Designing a nanobody against an RNase P protein

The target was the protein component of ribonuclease P, the enzyme that trims the 5′ ends of precursor tRNAs, from a bacterium of the Patescibacteria group. The site was a largely hydrophobic patch of strands, bordered by lysine-rich helices and loops.

Target sequence: MLTRVNRLTGTGNFDRVKEEGSLFQSESFAIAILLREDEEPSRFGFIVSNKISKRANIRNKIKRILREAVKANLPELKSGFDVIFLVKKVALARQTKDIMNEVSVVFKKADLFK

The binder, a 125-residue nanobody, began as: DVQLVESGGGLVQPGGSLRLSCAASGRTEGIASSGWFRQAPGKAREFVVAIDLFDFTKDAVSLEGRFTISRDNAKNTVYLQINSLRPEDTAVYYCASGRRIPDDDDYREEYFDYWGQGTLVTVSS

The two are predicted to dock like this:
């Protein structure tokens, strides 16, 4: 689980990342990334639409997998970013290890590693 | 940046079908939505159909489901299938794409950053 300092919260913050951020695509999700003008810890948010699954336990499972992937990479990630995961329907059919690998690959593509 | 090129327009008979294509080139990874608009002579340009990065689609209710959007990511191409063509469907059809991640099924013209030159569809009367 991500600590509080690494959680993106508040609709205003989510909206800003969605409106101003840069988009990077993967098969199971996209990420939107916005660099802040500070050096505070990077913050991560996770959006799983009800259109993808109406079952809350399914949506929460996907969010948990993504949080674990972020946690696994966190010591090697840059500070100062707000990042939102935008989950695609295909994630429902993917194994945990494949989703976690996708996270590492897209973070490298987005130049989020130190 | 992003360039969009429509193709597939032409003259068709009422009741017929037509498939329009929109090929995208340039920096296409940042595209969060793609859609089709149309403009009949003497009328304002109007929304037809759109698809978002999640592959969810929205069409204009007034078109009664006759217009279907699809996407081929390998070819960076978006398609518009038009069925049961009517004379009032005569218009220039524009492909559009944008970087804005849609919140709802709200697809206004100002949300789209890139536009094609349009392709004319004429339905004989």
């Amino acid at each position: 689980m991500l600590t509080r300092v690494n959680r993106l919260t508040g609709t205003g913050n989510f909206d800003r990342v969605k409106e101003e951020g840069s988009l990077f695509q993967s098969e199971s999700f996209a990420i939107a990334i916005l660099l802040r003008e500070d050096e505070e810890p990077s913050r991560f948010g996770f959006i799983v639409s009800n259109k993808i699954s109406k079952r809350a336990n399914i949506r929460n499972k996907i969010k948990r997998i993504l949080r674990e992937a972020v946690k696994a990479n966190l010591p090697e990630l840059k500070s100062g970013f707000d990042v939102i995961f935008l989950v695609k329907k295909v994630a429902l059919a993917r194994q945990t290890k494949d989703i976690m690998n996708e996270v590492s690959v897209v973070f490298k593509k987005a130049d989020l590693f130190k | 940046d992003v360039q969009l090129v429509e193709s597939g327009g032409g003259l068709v008979q009422p009741g017929g079908s037509l498939r329009l294509s929109c090929a995208a080139s340039g920096r296409t990874e940042g595209i969060a939505s793609s859609g089709w608009f149309r403009q009949a002579p003497g009328k304002a340009r109007e929304f037809v159909v759109a698809i978002d990065l999640f592959d969810f689609t929205k069409d204009a209710v007034s078109l009664e489901g006759r217009f279907t959007i699809s996407r081929d990511n390998a070819k960076n191409t978006v398609y518009l299938q038009i069925n049961s063509l009517r004379p009032e469907d005569t218009a220039v059809y524009y492909c559009a794409s944008g970087r804005r991640i849609p919140d709802d099924d709200d697809y206004r013209e100002e949300y789209f950053d890139y536009w094609g030159q349009g392709t004319l569809v004429t339905v004989s009367s």

Numbering runs sequentially along each chain, not by an antibody scheme. All structures and outcomes here were computed, and no affinity was measured.

In the starting model, the binder's E29 in CDR1 lay against target F24 and Q25, hydrogen-bonded with Q25 and formed a salt bridge with K109. In CDR2, F54 rested on target L86 and V87, and F56 on K51 and I52. In CDR3, I101 met target K18, and D105 paired with K51. Each round made replacements in the parent, the best design up to that point.

Round 1 combined L53→D in CDR2 with D103→S in CDR3, and the predicted change in binding was a large decrease. L53 had grazed target L23, Q25, A30 and K88, while D103 sat near the like-charged target D15. The variant could not be placed reliably. A charge beside the hydrophobic strands may have cost more than removing a repulsion gained, but neither replacement was tested alone.

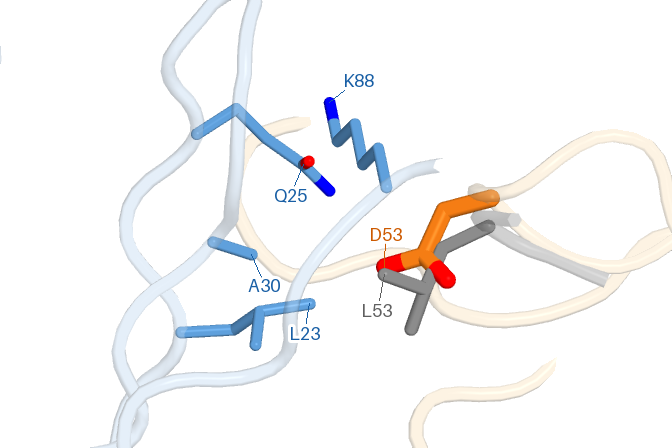
L53→D laid onto the parent's pose near target L23, Q25, A30 and K88, with the old side chain gray, the new one orange and target residues blue. In every panel, a dashed line is a polar contact in that particular model; the description keeps to bonds found in a majority of the models.

Round 2 made I101→V, and predicted affinity fell far below the parent's. Isoleucine had leaned on target K18, whereas valine, one carbon smaller, left the binding mode uncertain. That light contact hardly explained so large a drop.

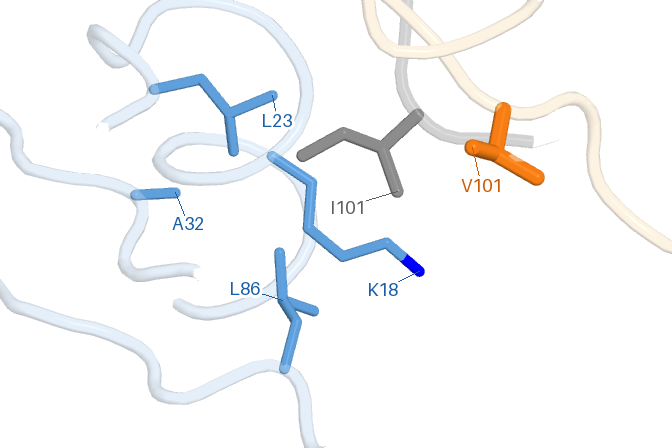
I101→V laid onto the parent's pose, with target K18, L23, A32 and L86.

Round 3 paired A32→D in CDR1 with F54→Y, which the model suggested weakened binding greatly. The binder's A32 had brushed target L23, and F54 had covered L86 and V87. No dependable pose emerged. Both replacements brought polar groups toward greasy surfaces, where shedding water is costly.

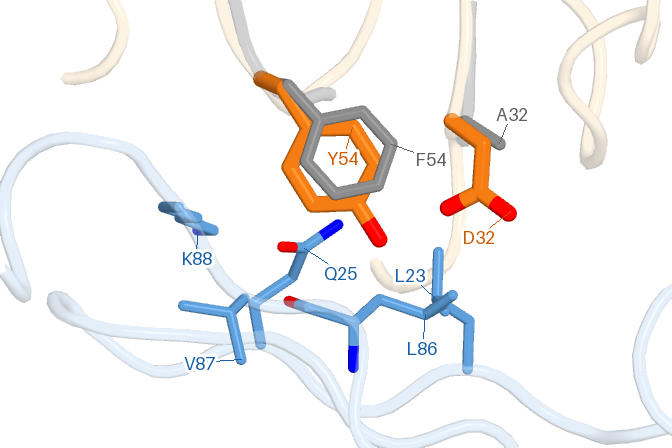
F54→Y and A32→D laid onto the parent's pose, with target L23, Q25, L86, V87 and K88.

Round 4 tried G30→S in CDR1, for a steep decrease in predicted binding. Glycine had only skimmed target L23, yet with serine the complex was no longer well defined. The loop may have needed glycine's backbone freedom, or lacked room for a side chain.

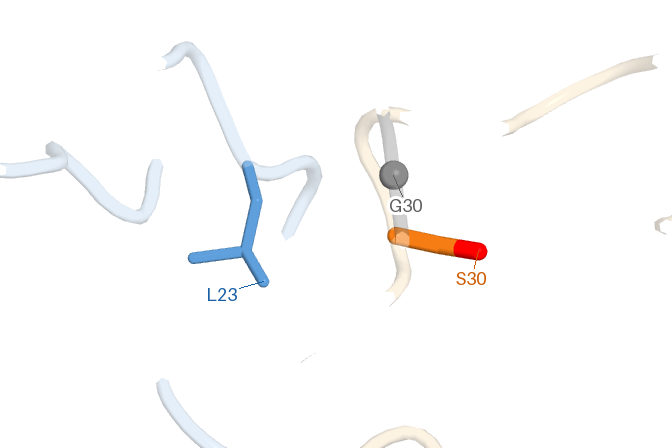
G30→S beside target L23.

Round 5 brought together F54→W and D103→E, and computed affinity stood well below the parent's. No trustworthy pose remained. Tryptophan may have been too bulky for F54's seat on target L86 and V87, while glutamate preserved the negative charge that had been near target D15. Their effects could not be separated.

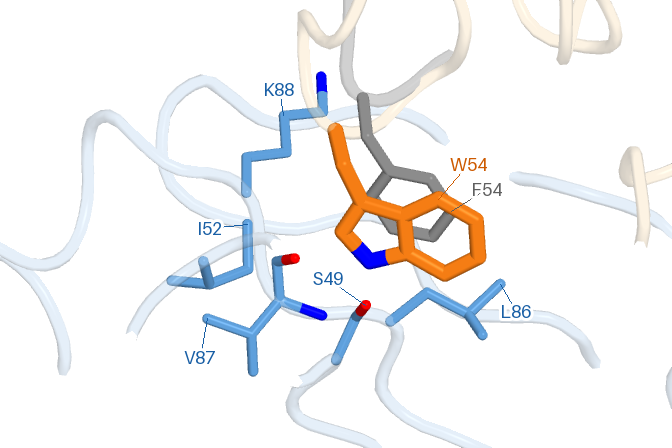
F54→W among target S49, I52, L86, V87 and K88.

Round 6 made F56→Y and D103→Y, which were expected to weaken binding. F56 had lain along target K51 and I52, and D103 near D15, but the variant's position was too uncertain to assign new contacts. Removing the like charge again brought no net gain, though again it came with another replacement.

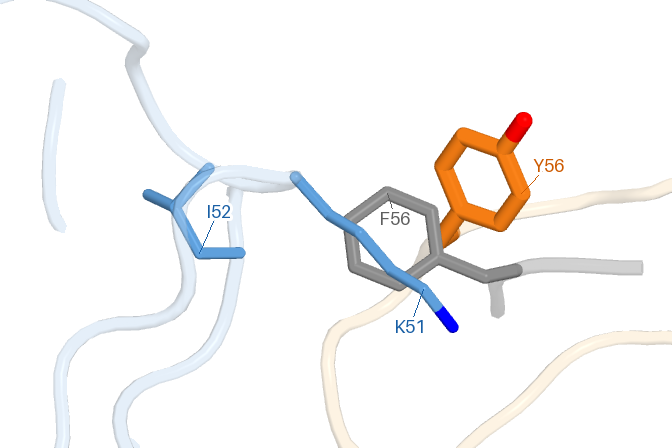
F56→Y beside target K51 and I52.

Round 7 tested F54→Y alone, and the predicted change was a large loss of binding. One added hydroxyl was enough to turn a ring seated on target L86 and V87 into an unresolved complex. The spot probably disliked the extra polarity or length, which could also have accounted for round 3.

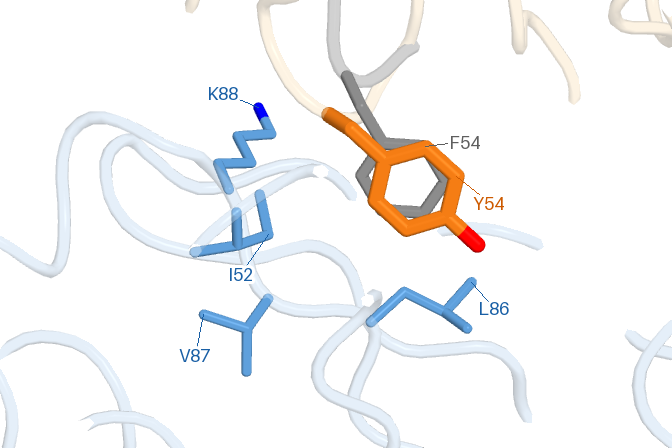
F54→Y among target I52, L86, V87 and K88.

Round 8 made R99→I in CDR3, and predicted affinity rose above the parent's. Neither residue held a steady contact with the target, but the binder's L53 now settled against target L86. The benefit was presumably indirect, perhaps through loop shape or less positive charge near a basic protein. This variant became the parent.

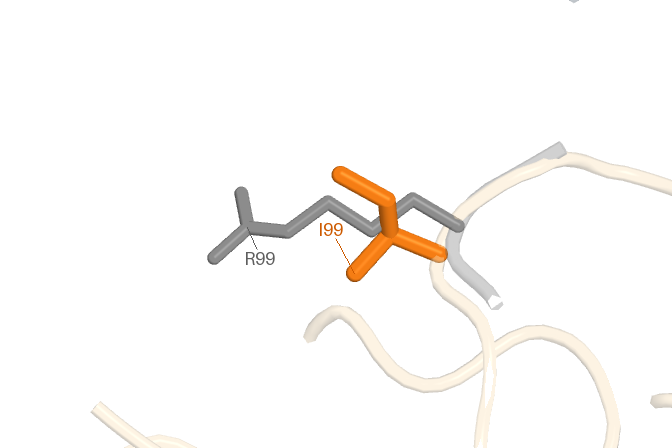
R99→I, with no target residue close enough to draw.

Round 9 repeated I101→V on the new parent, and the model pointed to much weaker binding. As before, isoleucine had touched target K18 and the valine variant found no convincing pose. I99 had not made the smaller side chain acceptable.

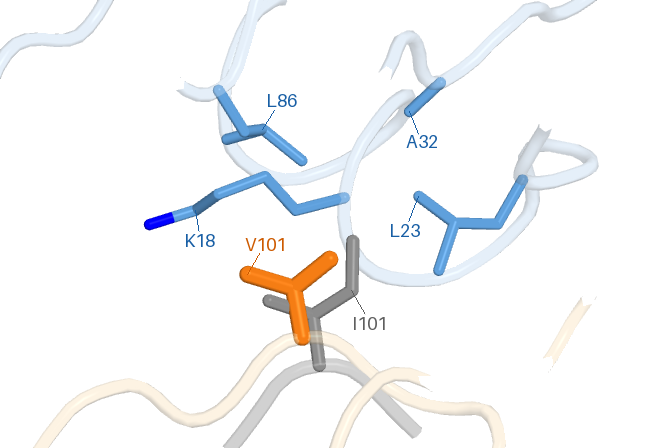
I101→V with target K18, L23, A32 and L86.

Round 10 tried I31→V in CDR1, with essentially no change in predicted binding. Both residues hydrogen-bonded to target Q25 through their backbone, which likely explained why trimming the side chain mattered little. The parent kept I31.

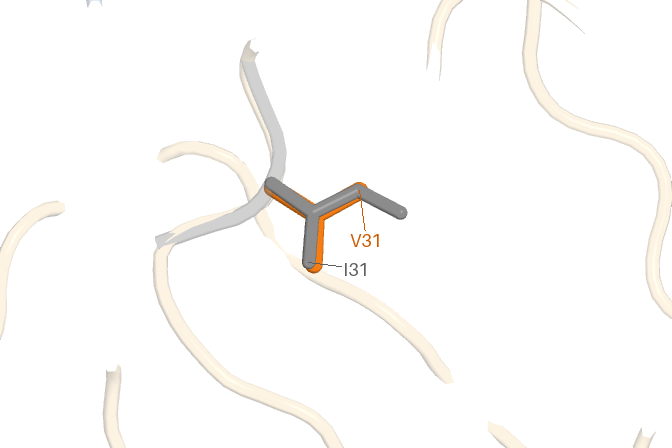
I31→V, with no target residue close enough to draw.

Round 11 combined G30→Y with A32→V, and modelled affinity dropped far below the parent's. Both small residues had sat at the edge of target L23, and their larger successors could not be docked with confidence. Crowding was plausible, particularly since even serine had been poorly tolerated at position 30.

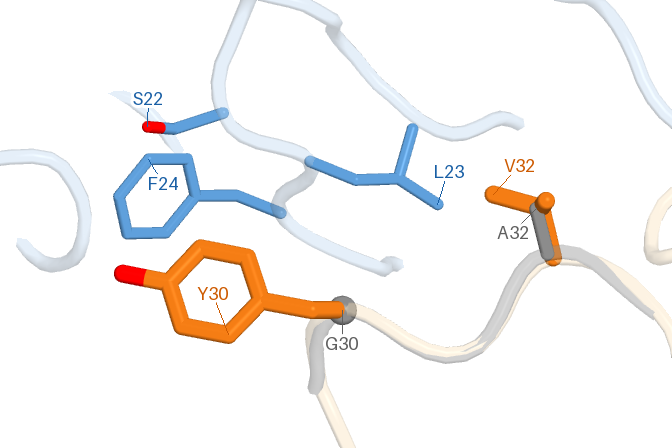
G30→Y and A32→V laid onto the parent's pose, with target S22, L23 and F24.

Round 12 made L53→F, which was expected to weaken binding sharply. Leucine had been nestled against target L86, but phenylalanine gave no reliable arrangement. Hydrophobicity alone was apparently not enough, and the rigid ring may not have fitted.

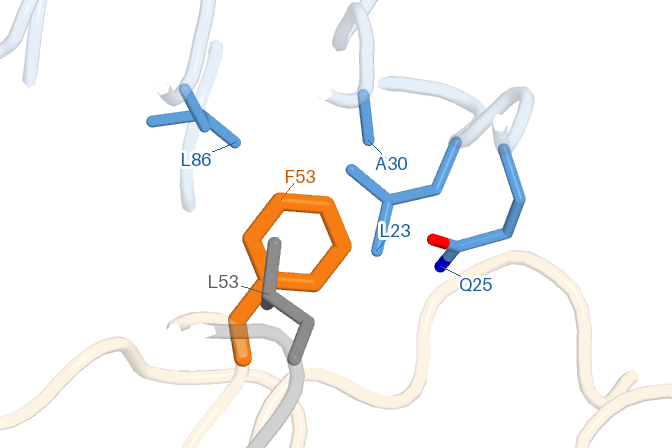
L53→F among target L23, Q25, A30 and L86.

Round 13 paired F54→I with F56→Y, and the predicted change in binding was a decrease. I54 kept target L86 and V87 and added I52 and K88, while Y56 held K51 but let go of I52. Farther off, the binder's E29 lost its packing against target F24 and Q25 and its hydrogen bond to the Q25 backbone. Local gains in CDR2 may thus have been outweighed by losses in CDR1.

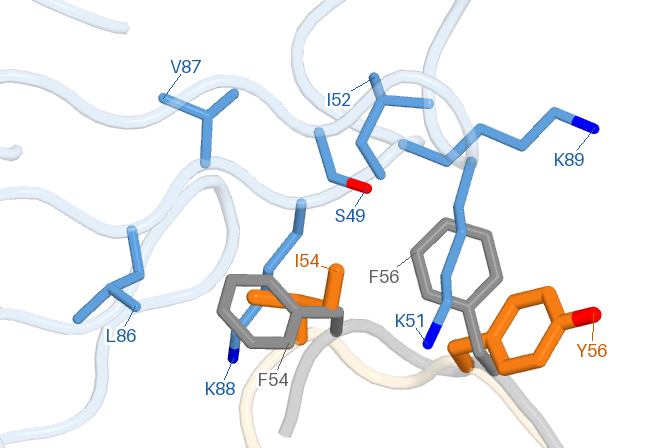
F54→I and F56→Y, with target K51, I52, L86, V87 and K88.

Round 14 made E29→D and D104→K, and computed affinity stood above the parent's. The shorter D29 retained all of glutamate's contacts with target F24, Q25 and K109, while position 104 had no lasting contact before or after. Elsewhere, F54 gained target K88, I101 gained L23, and L53 left L86. A shorter anchor might have reseated the binder, but the credit belonged to the pair, and both were carried forward.

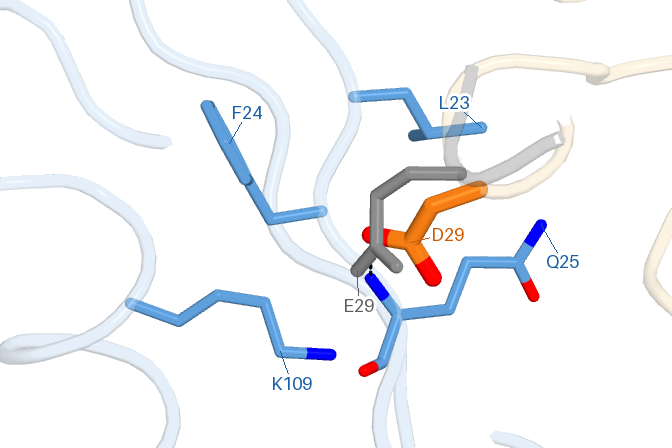
E29→D with target L23, F24, Q25 and K109.

Round 15 tried D29→L with G30→W, and the model suggested far weaker binding. The pose became uncertain. Leucine could supply neither aspartate's side-chain hydrogen bond to target Q25 nor its salt bridge to K109, and tryptophan put great bulk where glycine had skimmed L23. Either could have been responsible.

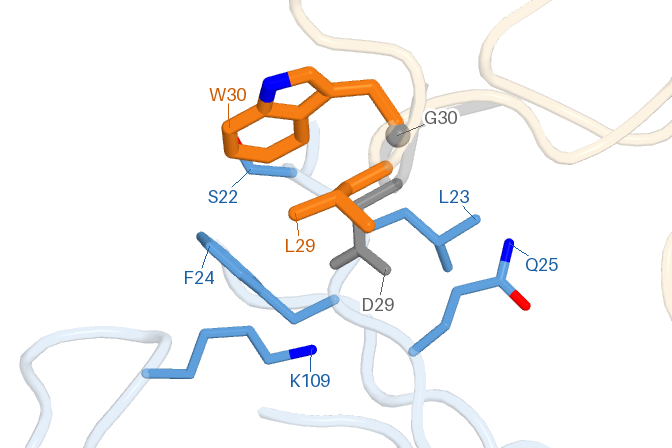
D29→L and G30→W laid onto the parent's pose, with target S22, L23, F24, Q25 and K109.

Round 16 returned to I101→V, and predicted binding increased. Valine kept the parent's contacts with target K18, L23 and L86 and added a backbone-to-backbone hydrogen bond with K18. The binder's R27 also reached target F24, and R100 formed a salt bridge with E19. The smaller side chain may have let CDR3 draw closer. This parent differed from that of round 9 only by D29 and K104, so the benefit appeared to depend on one or both. V101 joined the parent.

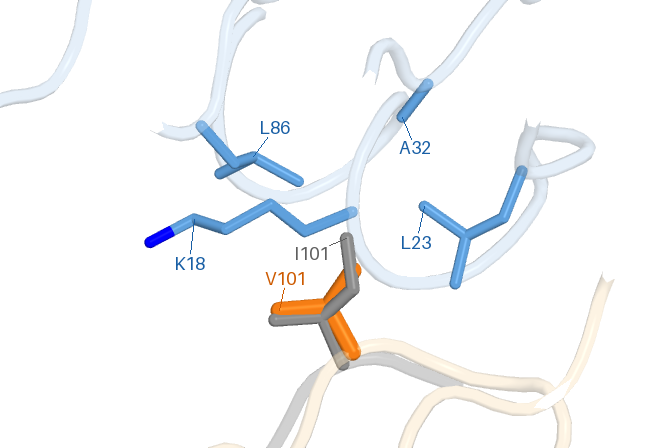
I101→V with target K18, L23, A32 and L86.

Round 17 made P102→L, and predicted affinity ended far below the parent's. Proline had no steady target contact, and leucine managed only a glancing one with L23. The pose shifted, and R100 lost its salt bridge to target E19. Proline's rigidity had probably been holding its neighbors in place.

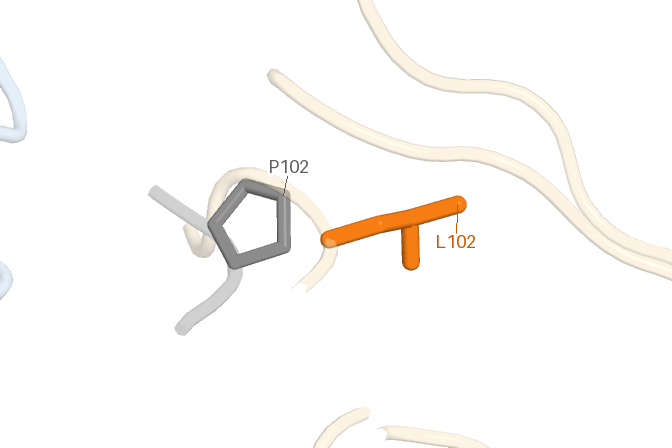
P102→L with the old binder laid onto the new pose and no target residue close enough to draw.

Round 18 tried Y111→D in CDR3, which was expected to leave binding about the same. Neither residue engaged the target consistently, in keeping with the neutral result, and the parent was retained.

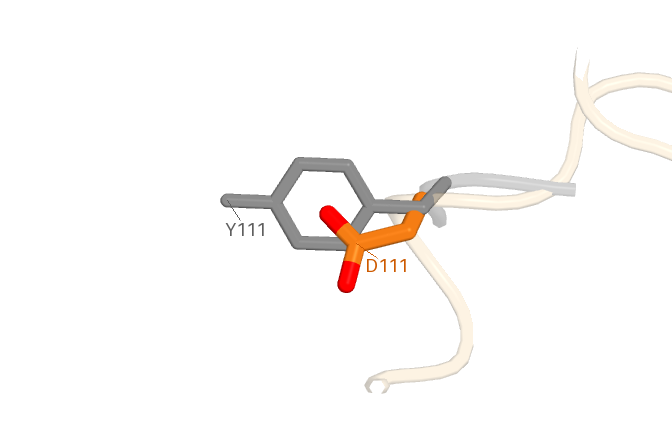
Y111→D, with no target residue close enough to draw.

The best design overall came from round 16 and carried E29→D, R99→I, I101→V and D104→K. Its interface was modelled with confidence, and its predicted binding was far stronger than the starting design's.

Final sequence: DVQLVESGGGLVQPGGSLRLSCAASGRTDGIASSGWFRQAPGKAREFVVAIDLFDFTKDAVSLEGRFTISRDNAKNTVYLQINSLRPEDTAVYYCASGIRVPDKDDYREEYFDYWGQGTLVTVSS

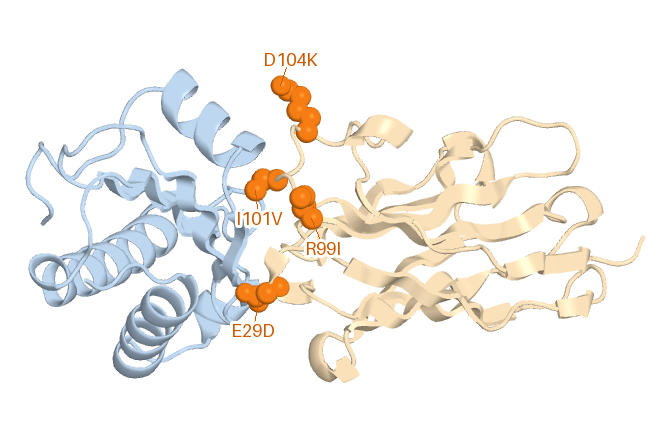
The final complex, with the target pale blue, the binder pale orange and the side chains that differ from the start as orange spheres.

For this target, the predictions favored a binder anchored by all three loops. In CDR1, that meant an acid at 29 to engage target F24, Q25 and K109, supported by R27 at L23 and F24 and by the backbone of residue 31 at Q25. In CDR2, it meant leucine at 53, phenylalanine at 54 over target L86 and V87, and phenylalanine at 56 along K51. In CDR3, it meant R100 paired with target E19, proline at 102, and a branched hydrophobic residue at 101 against K18, L23 and L86. Valine was preferred there only once D29 and K104 were present. Isoleucine was favored over arginine at 99, despite making no steady contact.

The predictions argued against replacing G30 or P102, putting a ring at 53 or adding a hydroxyl at 54. Charge at 32 or 53, extra bulk at 32 or 54 and tyrosine at 56 also looked unfavorable, though these were only tried alongside other replacements.